Biochemist: The target is a GIY-YIG domain-containing protein from Gammaproteobacteria: MQTTEDCWFLYMVRTASGALYTGITTDVARRFLQHQQGTGAKALRGKGPLTLVFQCPAGDRSRASKLEYRLKQQPRADKLRLVEQQPDNLLLWLTGQP

The starting nanobody, numbered sequentially, is: EVQLLESGGGEVQPGGSLRLSCAASGFTVSDAWMSWYRQAPGKQREWVSTIGRSGEIYYAESVKGRFTISRDNAKNTLYLQMSSLRAEDTAVYYCAKFRGVPGGDGGGRGYYWGQGTLVTVKP

Predicted complex (target, then binder):
């Protein structure tokens, strides 16, 4: 029996220049390796060395996509603070932003 | 220095059980996102389970209901209790620590990995 309880993760990658990329996946280690190898996101090709700077659980795909959208709307300064704080619950962190 | 040492692998019949252990040093397991991954012959390494710093637990759909991740903070050890094992569970199992902890090594190589322990489920 299958349910729709797949676990998705939100993650962030920092490029060599310091740019931040946000994505979602069911397997962060595998996706990050794809980015490092140049077979992942086109935006990250040639931008190495890449650093995986954040990950957290994001629920099912629909919730993960909504969290991804909300995080992408945050100013860079807030994304850097997110990386520094490493919260376990991204939704709570986003709703608690001043 | 972060070190992860897996043990507990072996051969088992279908439907059998094994408990994997991952002894950690150089950090406290409860301060980190800890995961199990596995790699079957000829396949990509895949995520199995994660336990977060506050004890939140997550499983890949393929193992949910059959595997249990846990930790023993006094022994600084991560566990994977595997039951109802199937041939498709045959793989090298890896303990992994996410490097992005607050105030620490904020994202170096992504993960620290153990050497792995082989689990073989006989056909």
């Amino acid at each position: 029996m299958q349910t729709t309880e797949d676990c998705w993760f939100l993650y962030m990658v920092r490029t060599a220049s310091g740019a931040l990329y946000t994505g979602i996946t069911t397997d962060v280690a595998r996706r990050f390796l794809q980015h490092q190898q140049g077979t992942g996101a086109k935006a990250l090709r040639g931008k190495g060395p890449l650093t995986l700077v954040f990950q957290c659980p994001a629920g099912d795909r629909s919730r993960a996509s909504k969290l991804e959208y909300r995080l992408k709307q945050q100013p860079r300064a807030d994304k850097l603070r997110l990386v520094e704080q490493q919260p376990d619950n991204l939704l709570l962190w986003l709703t608690g932003q001043p | 220095e972060v070190q992860l040492l897996e043990s507990g692998g072996g051969e088992v019949q279908p439907g059998g059980s094994l408990r994997l252990s991952c002894a950690a040093s150089g950090f406290t397991v409860s301060d980190a996102w800890m995961s199990w991954y596995r790699q079957a012959p000829g396949k990509q390494r895949e995520w199995v389970s994660t336990i977060g710093r506050s004890g939140e637990i997550y499983y890949a759909e393929s193992v949910k209901g059959r595997f249990t991740i846990s930790r023993d903070n006094a022994k600084n050890t991560l566990y994977l209790q595997m039951s109802s094992l199937r041939a498709e569970d045959t793989a090298v199992y890896y303990c992994a620590k996410f490097r992005g902890v607050p105030g620490g090594d904020g994202g170096g190589r992504g993960y620290y990995w153990g050497q792995g322990t082989l689990v073989t489920v006989k056909p």

Structural biologist: All structures and binding outcomes here are computed predictions rather than measurements.

Biochemist: Imagine the starting binder with R53S/G110I, in CDR2 and CDR3. How does its affinity compare?

Structural biologist: Predicted affinity is lower. Neither version can be placed reliably on the target, so contacts offer no explanation. The start remains our reference, the best design so far.

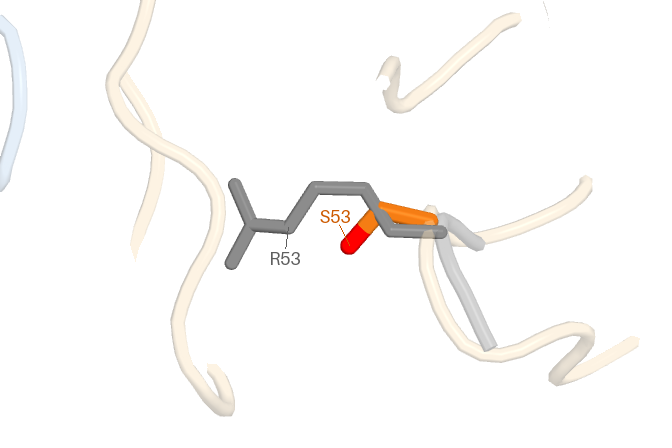
R53S, with the old side chain gray and the new orange; target residues, wherever drawn, are blue. Each close-up shows one of several predicted models, with close polar atoms joined by dashes; some don't hold up in repeat predictions, and the text doesn't count them.

Biochemist: Does V101P, in CDR3, bind more tightly or more loosely?

Structural biologist: More tightly, by prediction, and it becomes the reference. A defined pose emerges, with the proline against target V83 and Q86. Its ring may stiffen the loop into a suitable shape.

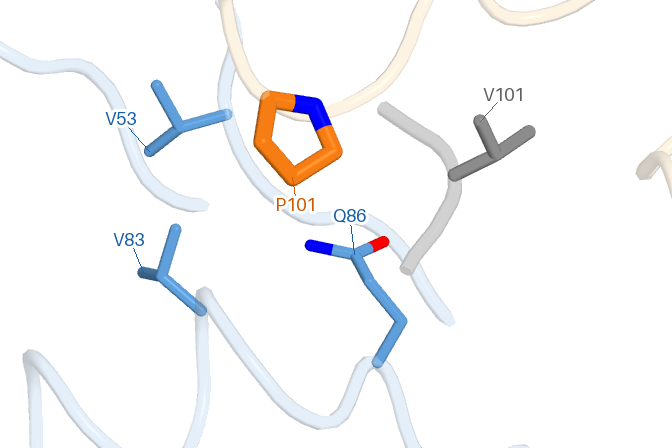
V101P with target V53, V83 and Q86.

Biochemist: Might D105G be expected to bind more poorly?

Structural biologist: No, better binding is expected, and it carries forward. Neither residue keeps a target contact, so any reason is indirect: perhaps glycine lets CDR3 bend more easily.

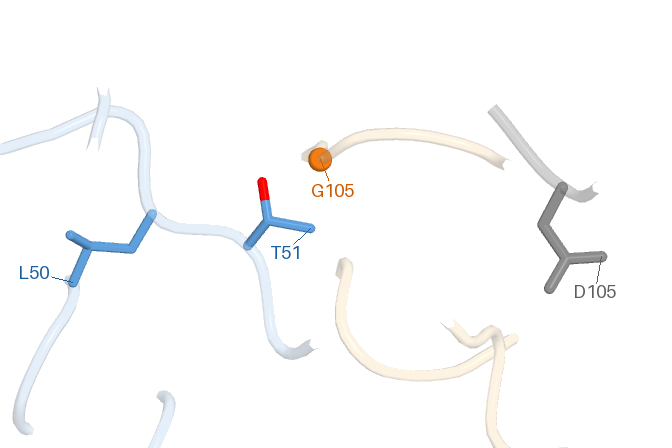
D105G with target L50 and T51.

Biochemist: Tell me whether P101G leaves binding better or worse.

Structural biologist: Worse in the model, so proline stays. Its packing against target V53, V83 and Q86 gives way to a backbone hydrogen bond with V53, and binder W47 loses its packing on target D27. New contacts with target R14, Q86 and D88 elsewhere apparently cannot compensate.

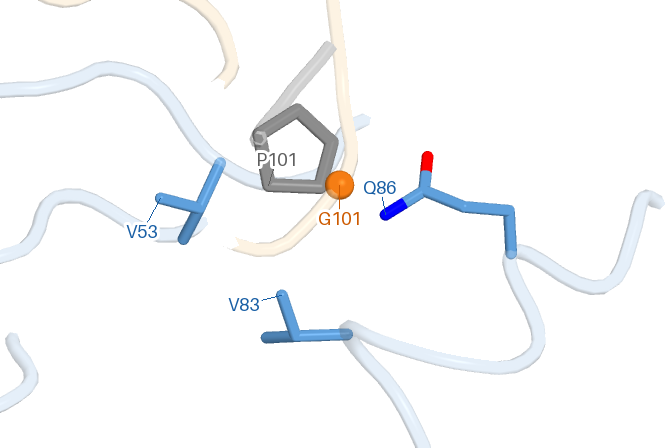
P101G with target V53, V83 and Q86.

Biochemist: Imagine the reference with R53S/Y111Q. How does affinity compare?

Structural biologist: It is predicted to be far lower, with no dependable pose. In the reference, binder R53 forms a salt bridge with target D88 and hydrogen-bonds to the Q86 backbone. CDR3's Y111 rests on target A29, L52 and Q55, hydrogen-bonding to the last. Either loss could be responsible.

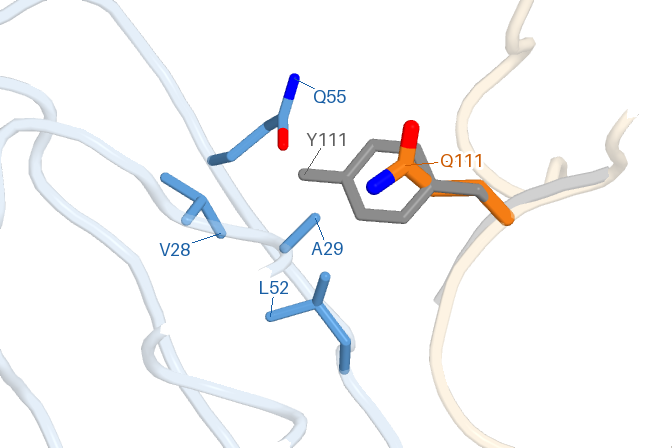
Y111Q overlaid on the reference pose, with target V28, A29, L52 and Q55.

Biochemist: Is binding tighter or looser with F98N/P101T?

Structural biologist: Far looser, the model says, and the pose becomes uncertain. CDR3 gives up the phenylalanine covering target strand residues L52, F54 and Q55, plus the proline against V53, V83 and Q86. Small polar replacements probably suit this largely hydrophobic surface poorly.

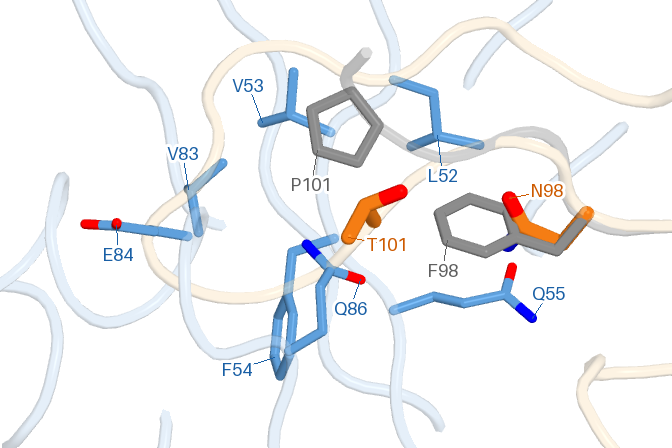
F98N/P101T overlaid on the reference pose, with target L52 to Q55, V83 and Q86.

Biochemist: Might I57T/R109G bind more poorly?

Structural biologist: No, predicted binding is far better, making this the reference. CDR2's I57 only grazes target Q2 and T3, and threonine keeps no contact. Position 109 skims target F32 and Q36 either way, adding L52 as glycine, while binder R53 gains packing on target D88. Shedding bulk may help the loops settle, but these small shifts hardly explain the gain, and neither mutation is tested alone.

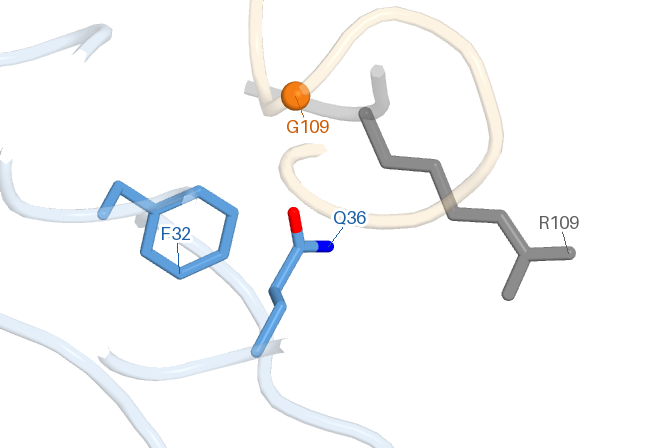
R109G with target F32 and Q36.

Biochemist: Tell me whether Y111N makes binding better or worse.

Structural biologist: Far worse, as modelled. Tyrosine packs against target A29 and L52 and hydrogen-bonds to Q55; asparagine holds none of these, and the binder changes pose. This single mutation suggests the ring is an anchor.

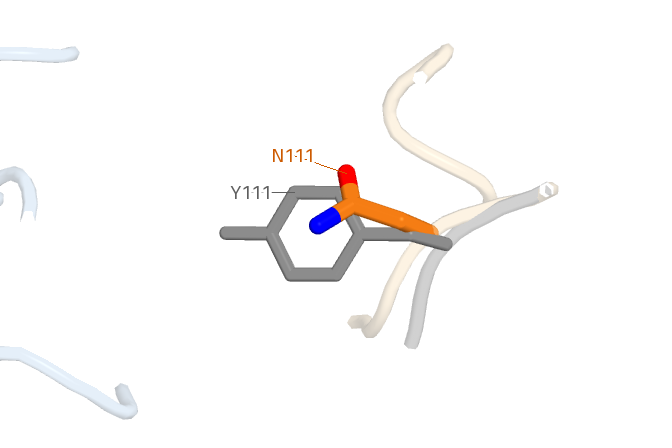
Y111N, with the reference overlaid on the variant's pose.

Biochemist: Suppose only G104P/G105A is added. What happens to affinity?

Structural biologist: Computed affinity falls sharply. Binder G104 loses its backbone hydrogen bond to target L52, and position 105 its light touch on L50 and T51. Proline lacks a backbone NH, and both replacements restrict bending, which may keep the loop off the strand.

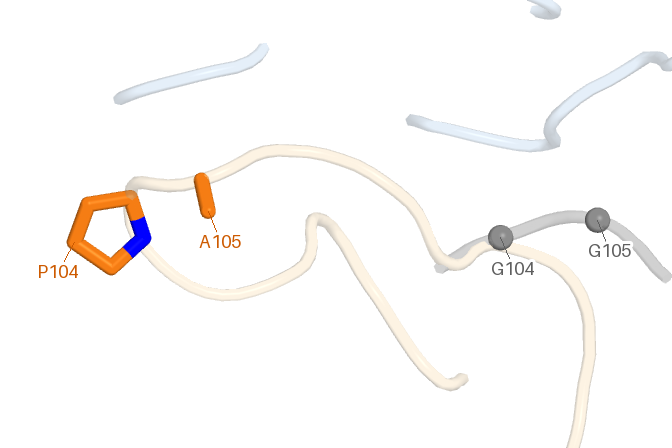
G104P/G105A, with the reference overlaid on the variant's pose.

Biochemist: Does Y58F/F98S bind more tightly or more loosely?

Structural biologist: Much more loosely, by prediction, with no reliable pose. In the reference, CDR2's Y58 lies against target C7 and P57, and F98 against target L52, F54 and Q55. Losing a ring at 98 seems more drastic than losing a hydroxyl at 58, but this round cannot separate them.

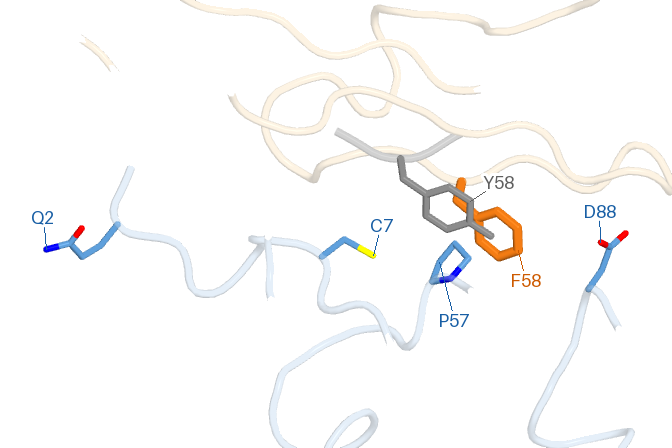
Y58F with target Q2, C7, P57 and D88.

Biochemist: Might G52V, in CDR2, weaken binding?

Structural biologist: No, similar binding is expected, so glycine stays. Valine adds packing on target P57 and D88, while binder W33 leaves target D88 and gains F9, Q55 and C56. The extra contact brings no evident benefit.

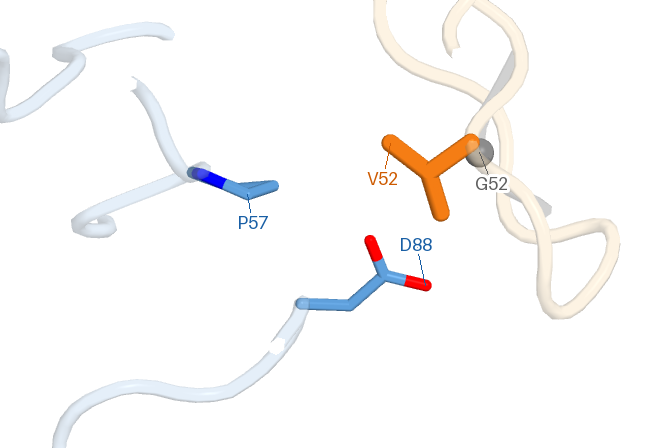
G52V with target P57 and D88.

Biochemist: Tell me whether F98D/Y111L binds better or worse.

Structural biologist: Far worse in the prediction, without a convincing pose. Both rings that meet target L52 and Q55 are gone. Burying aspartate there is probably costly, and leucine may not replace a flat ring, though their shares are unknown.

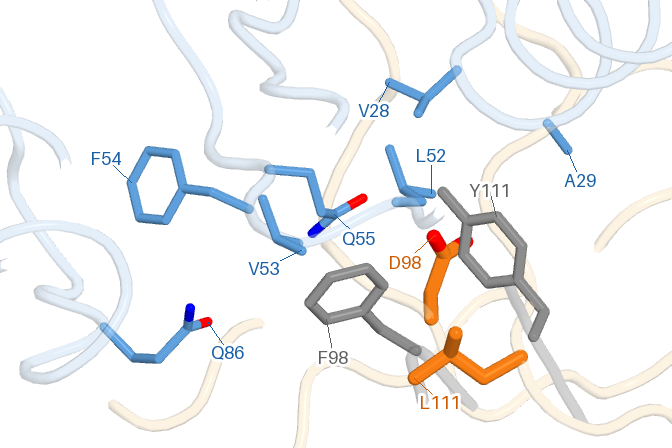
F98D/Y111L overlaid on the reference pose, with target A29, L52, F54 and Q55.

Biochemist: Picture the reference with S54R. How does affinity compare?

Structural biologist: Predicted affinity is comparable, and serine stays. This CDR2 residue trades a hydrogen bond to target D88 for glancing contact with D88 and N89. A nearby opposite charge does not guarantee a salt bridge.

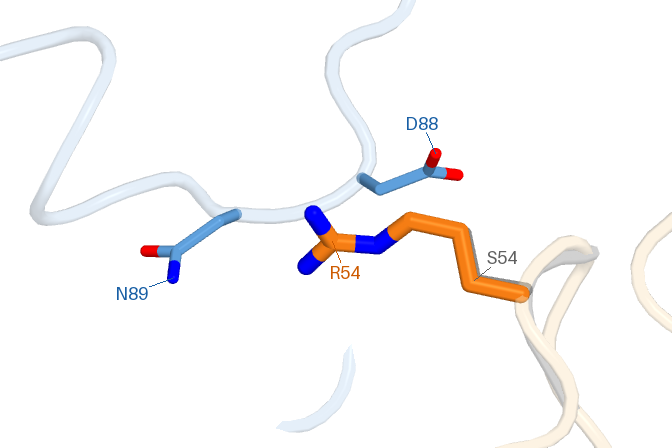
S54R with target D88 and N89.

Biochemist: Does Y111F tighten or loosen binding?

Structural biologist: Neither; it is modelled to bind about as well, and tyrosine stays. Phenylalanine loses the hydrogen bond to target Q55 but keeps A29 and L52 and adds V28. The ring seems to matter more than the hydroxyl.

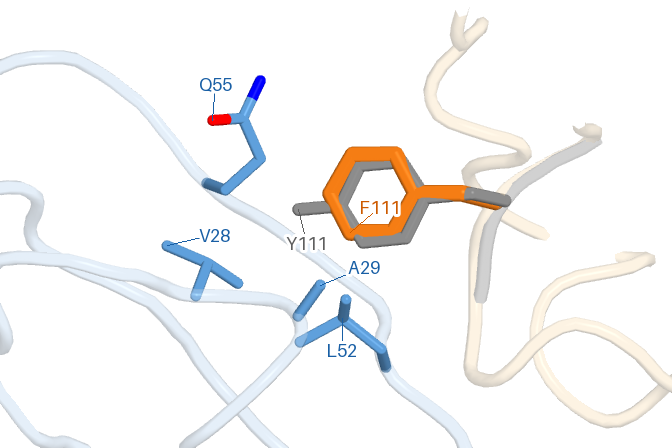
Y111F with target V28, A29, L52 and Q55.

Biochemist: Might G104S/G106P bind more poorly?

Structural biologist: Yes, poorer binding is expected. Position 106 goes from brushing target Q36 to packing against P49, but 104 loses its backbone bond to target L52. The loop may need glycine's freedom to make that bond.

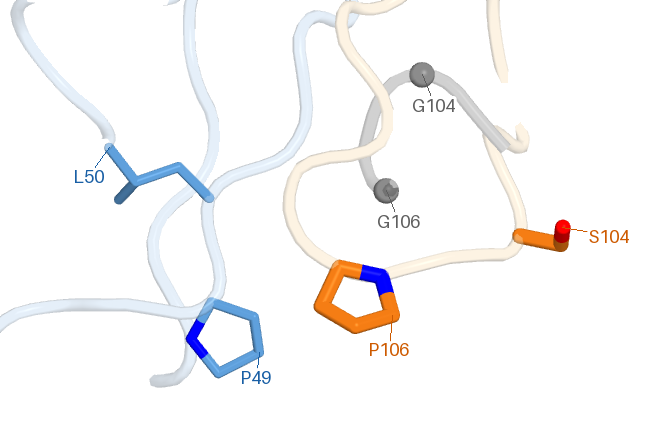
G104S/G106P with target P49 and L50.

Biochemist: Tell me whether G105L leaves binding better or worse.

Structural biologist: Worse, by prediction. Leucine loses glycine's faint contact with target L50 and T51. Since aspartate also trails glycine, this position probably favors flexibility or minimal bulk.

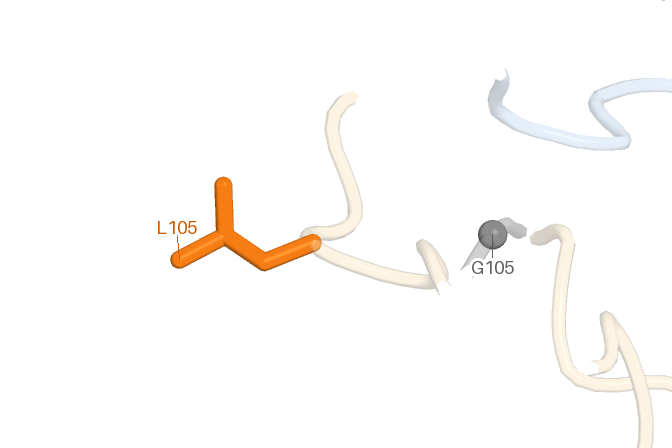
G105L, with the reference overlaid on the variant's pose.

Biochemist: Imagine adding W33Q/T50Y, in CDR1 and CDR2. How does affinity compare?

Structural biologist: Predicted affinity is higher, and the pair joins the reference. Tryptophan's packing on target P57 and D88 gives way to glutamine hydrogen-bonding with both backbone and side chain of target Q55. Where threonine just reaches target F9, tyrosine covers F9 and P57. The mutations may cooperate, one taking over P57 as the other engages the strand.

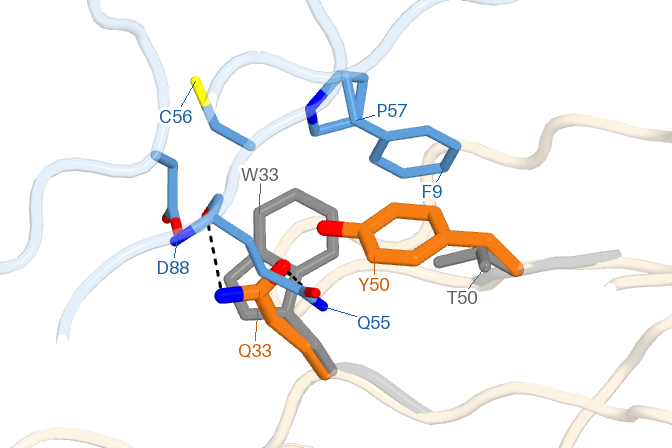
W33Q/T50Y with target F9, Q55, C56, P57 and D88.

Biochemist: Does G106T bind more tightly or more loosely?

Structural biologist: Neither, in the model, so it is not kept. Glycine grazes target T51, and threonine adds only a light touch on P49.

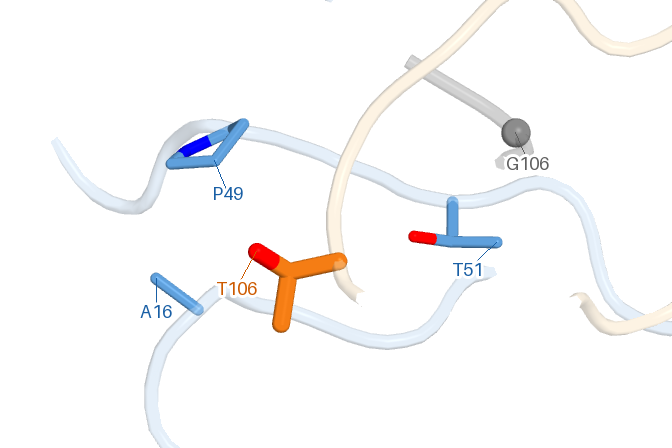
G106T with target A16, P49 and T51.

Biochemist: Might G107S bind more poorly?

Structural biologist: No, predicted binding is similar, and the reference stands. Marginal contact shifts from target L50 to P49, suggesting this position contributes little directly.

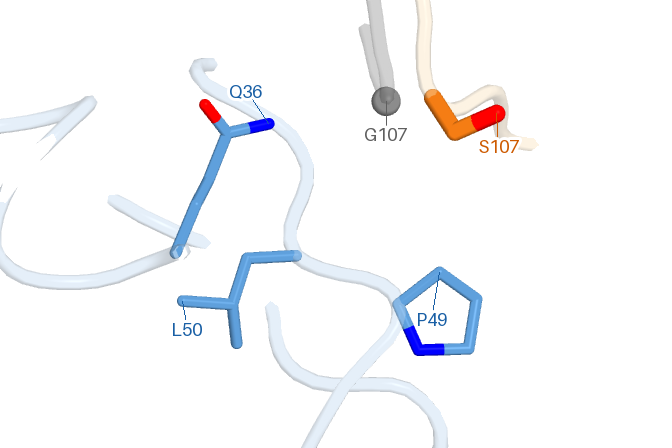
G107S with target Q36, P49 and L50.

Biochemist: Which design is best overall?

Structural biologist: The one carrying W33Q/T50Y/I57T/V101P/D105G/R109G, predicted to bind far better than the start: EVQLLESGGGEVQPGGSLRLSCAASGFTVSDAQMSWYRQAPGKQREWVSYIGRSGETYYAESVKGRFTISRDNAKNTLYLQMSSLRAEDTAVYYCAKFRGPPGGGGGGGGYYWGQGTLVTVKP

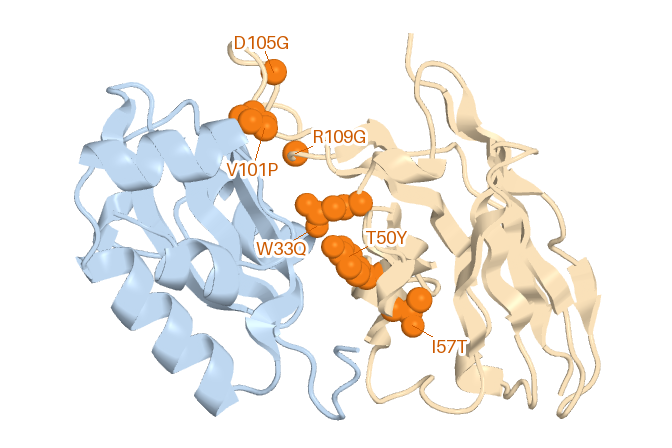
The final complex, with the target pale blue, the binder pale orange and side chains that differ from the start as orange spheres.

Biochemist: What does this target want from a binder?

Structural biologist: The predictions favor aromatic rings at binder 98 and 111 around target L52, with tyrosine or phenylalanine serving at 111, and proline at 101 against target V53, V83 and Q86. They favor glutamine at 33, bonding to target Q55, together with tyrosine at 50 over target F9 and P57.

Binder R53 pairs with target D88, and binder Y58 covers target C7 and P57, though neither is mutated alone. The unvaried framework also takes part: Y37 and W113 meet target A29, W47 meets target C7, F9 and D27, and Q44 and R45 hydrogen-bond to target R30.

The predictions also favor glycines at binder 104 and 105, and the smaller threonine and glycine pair at 57 and 109. They argue against trading the anchoring rings for small polar residues, or crowding the glycine stretch where its backbone meets target L52.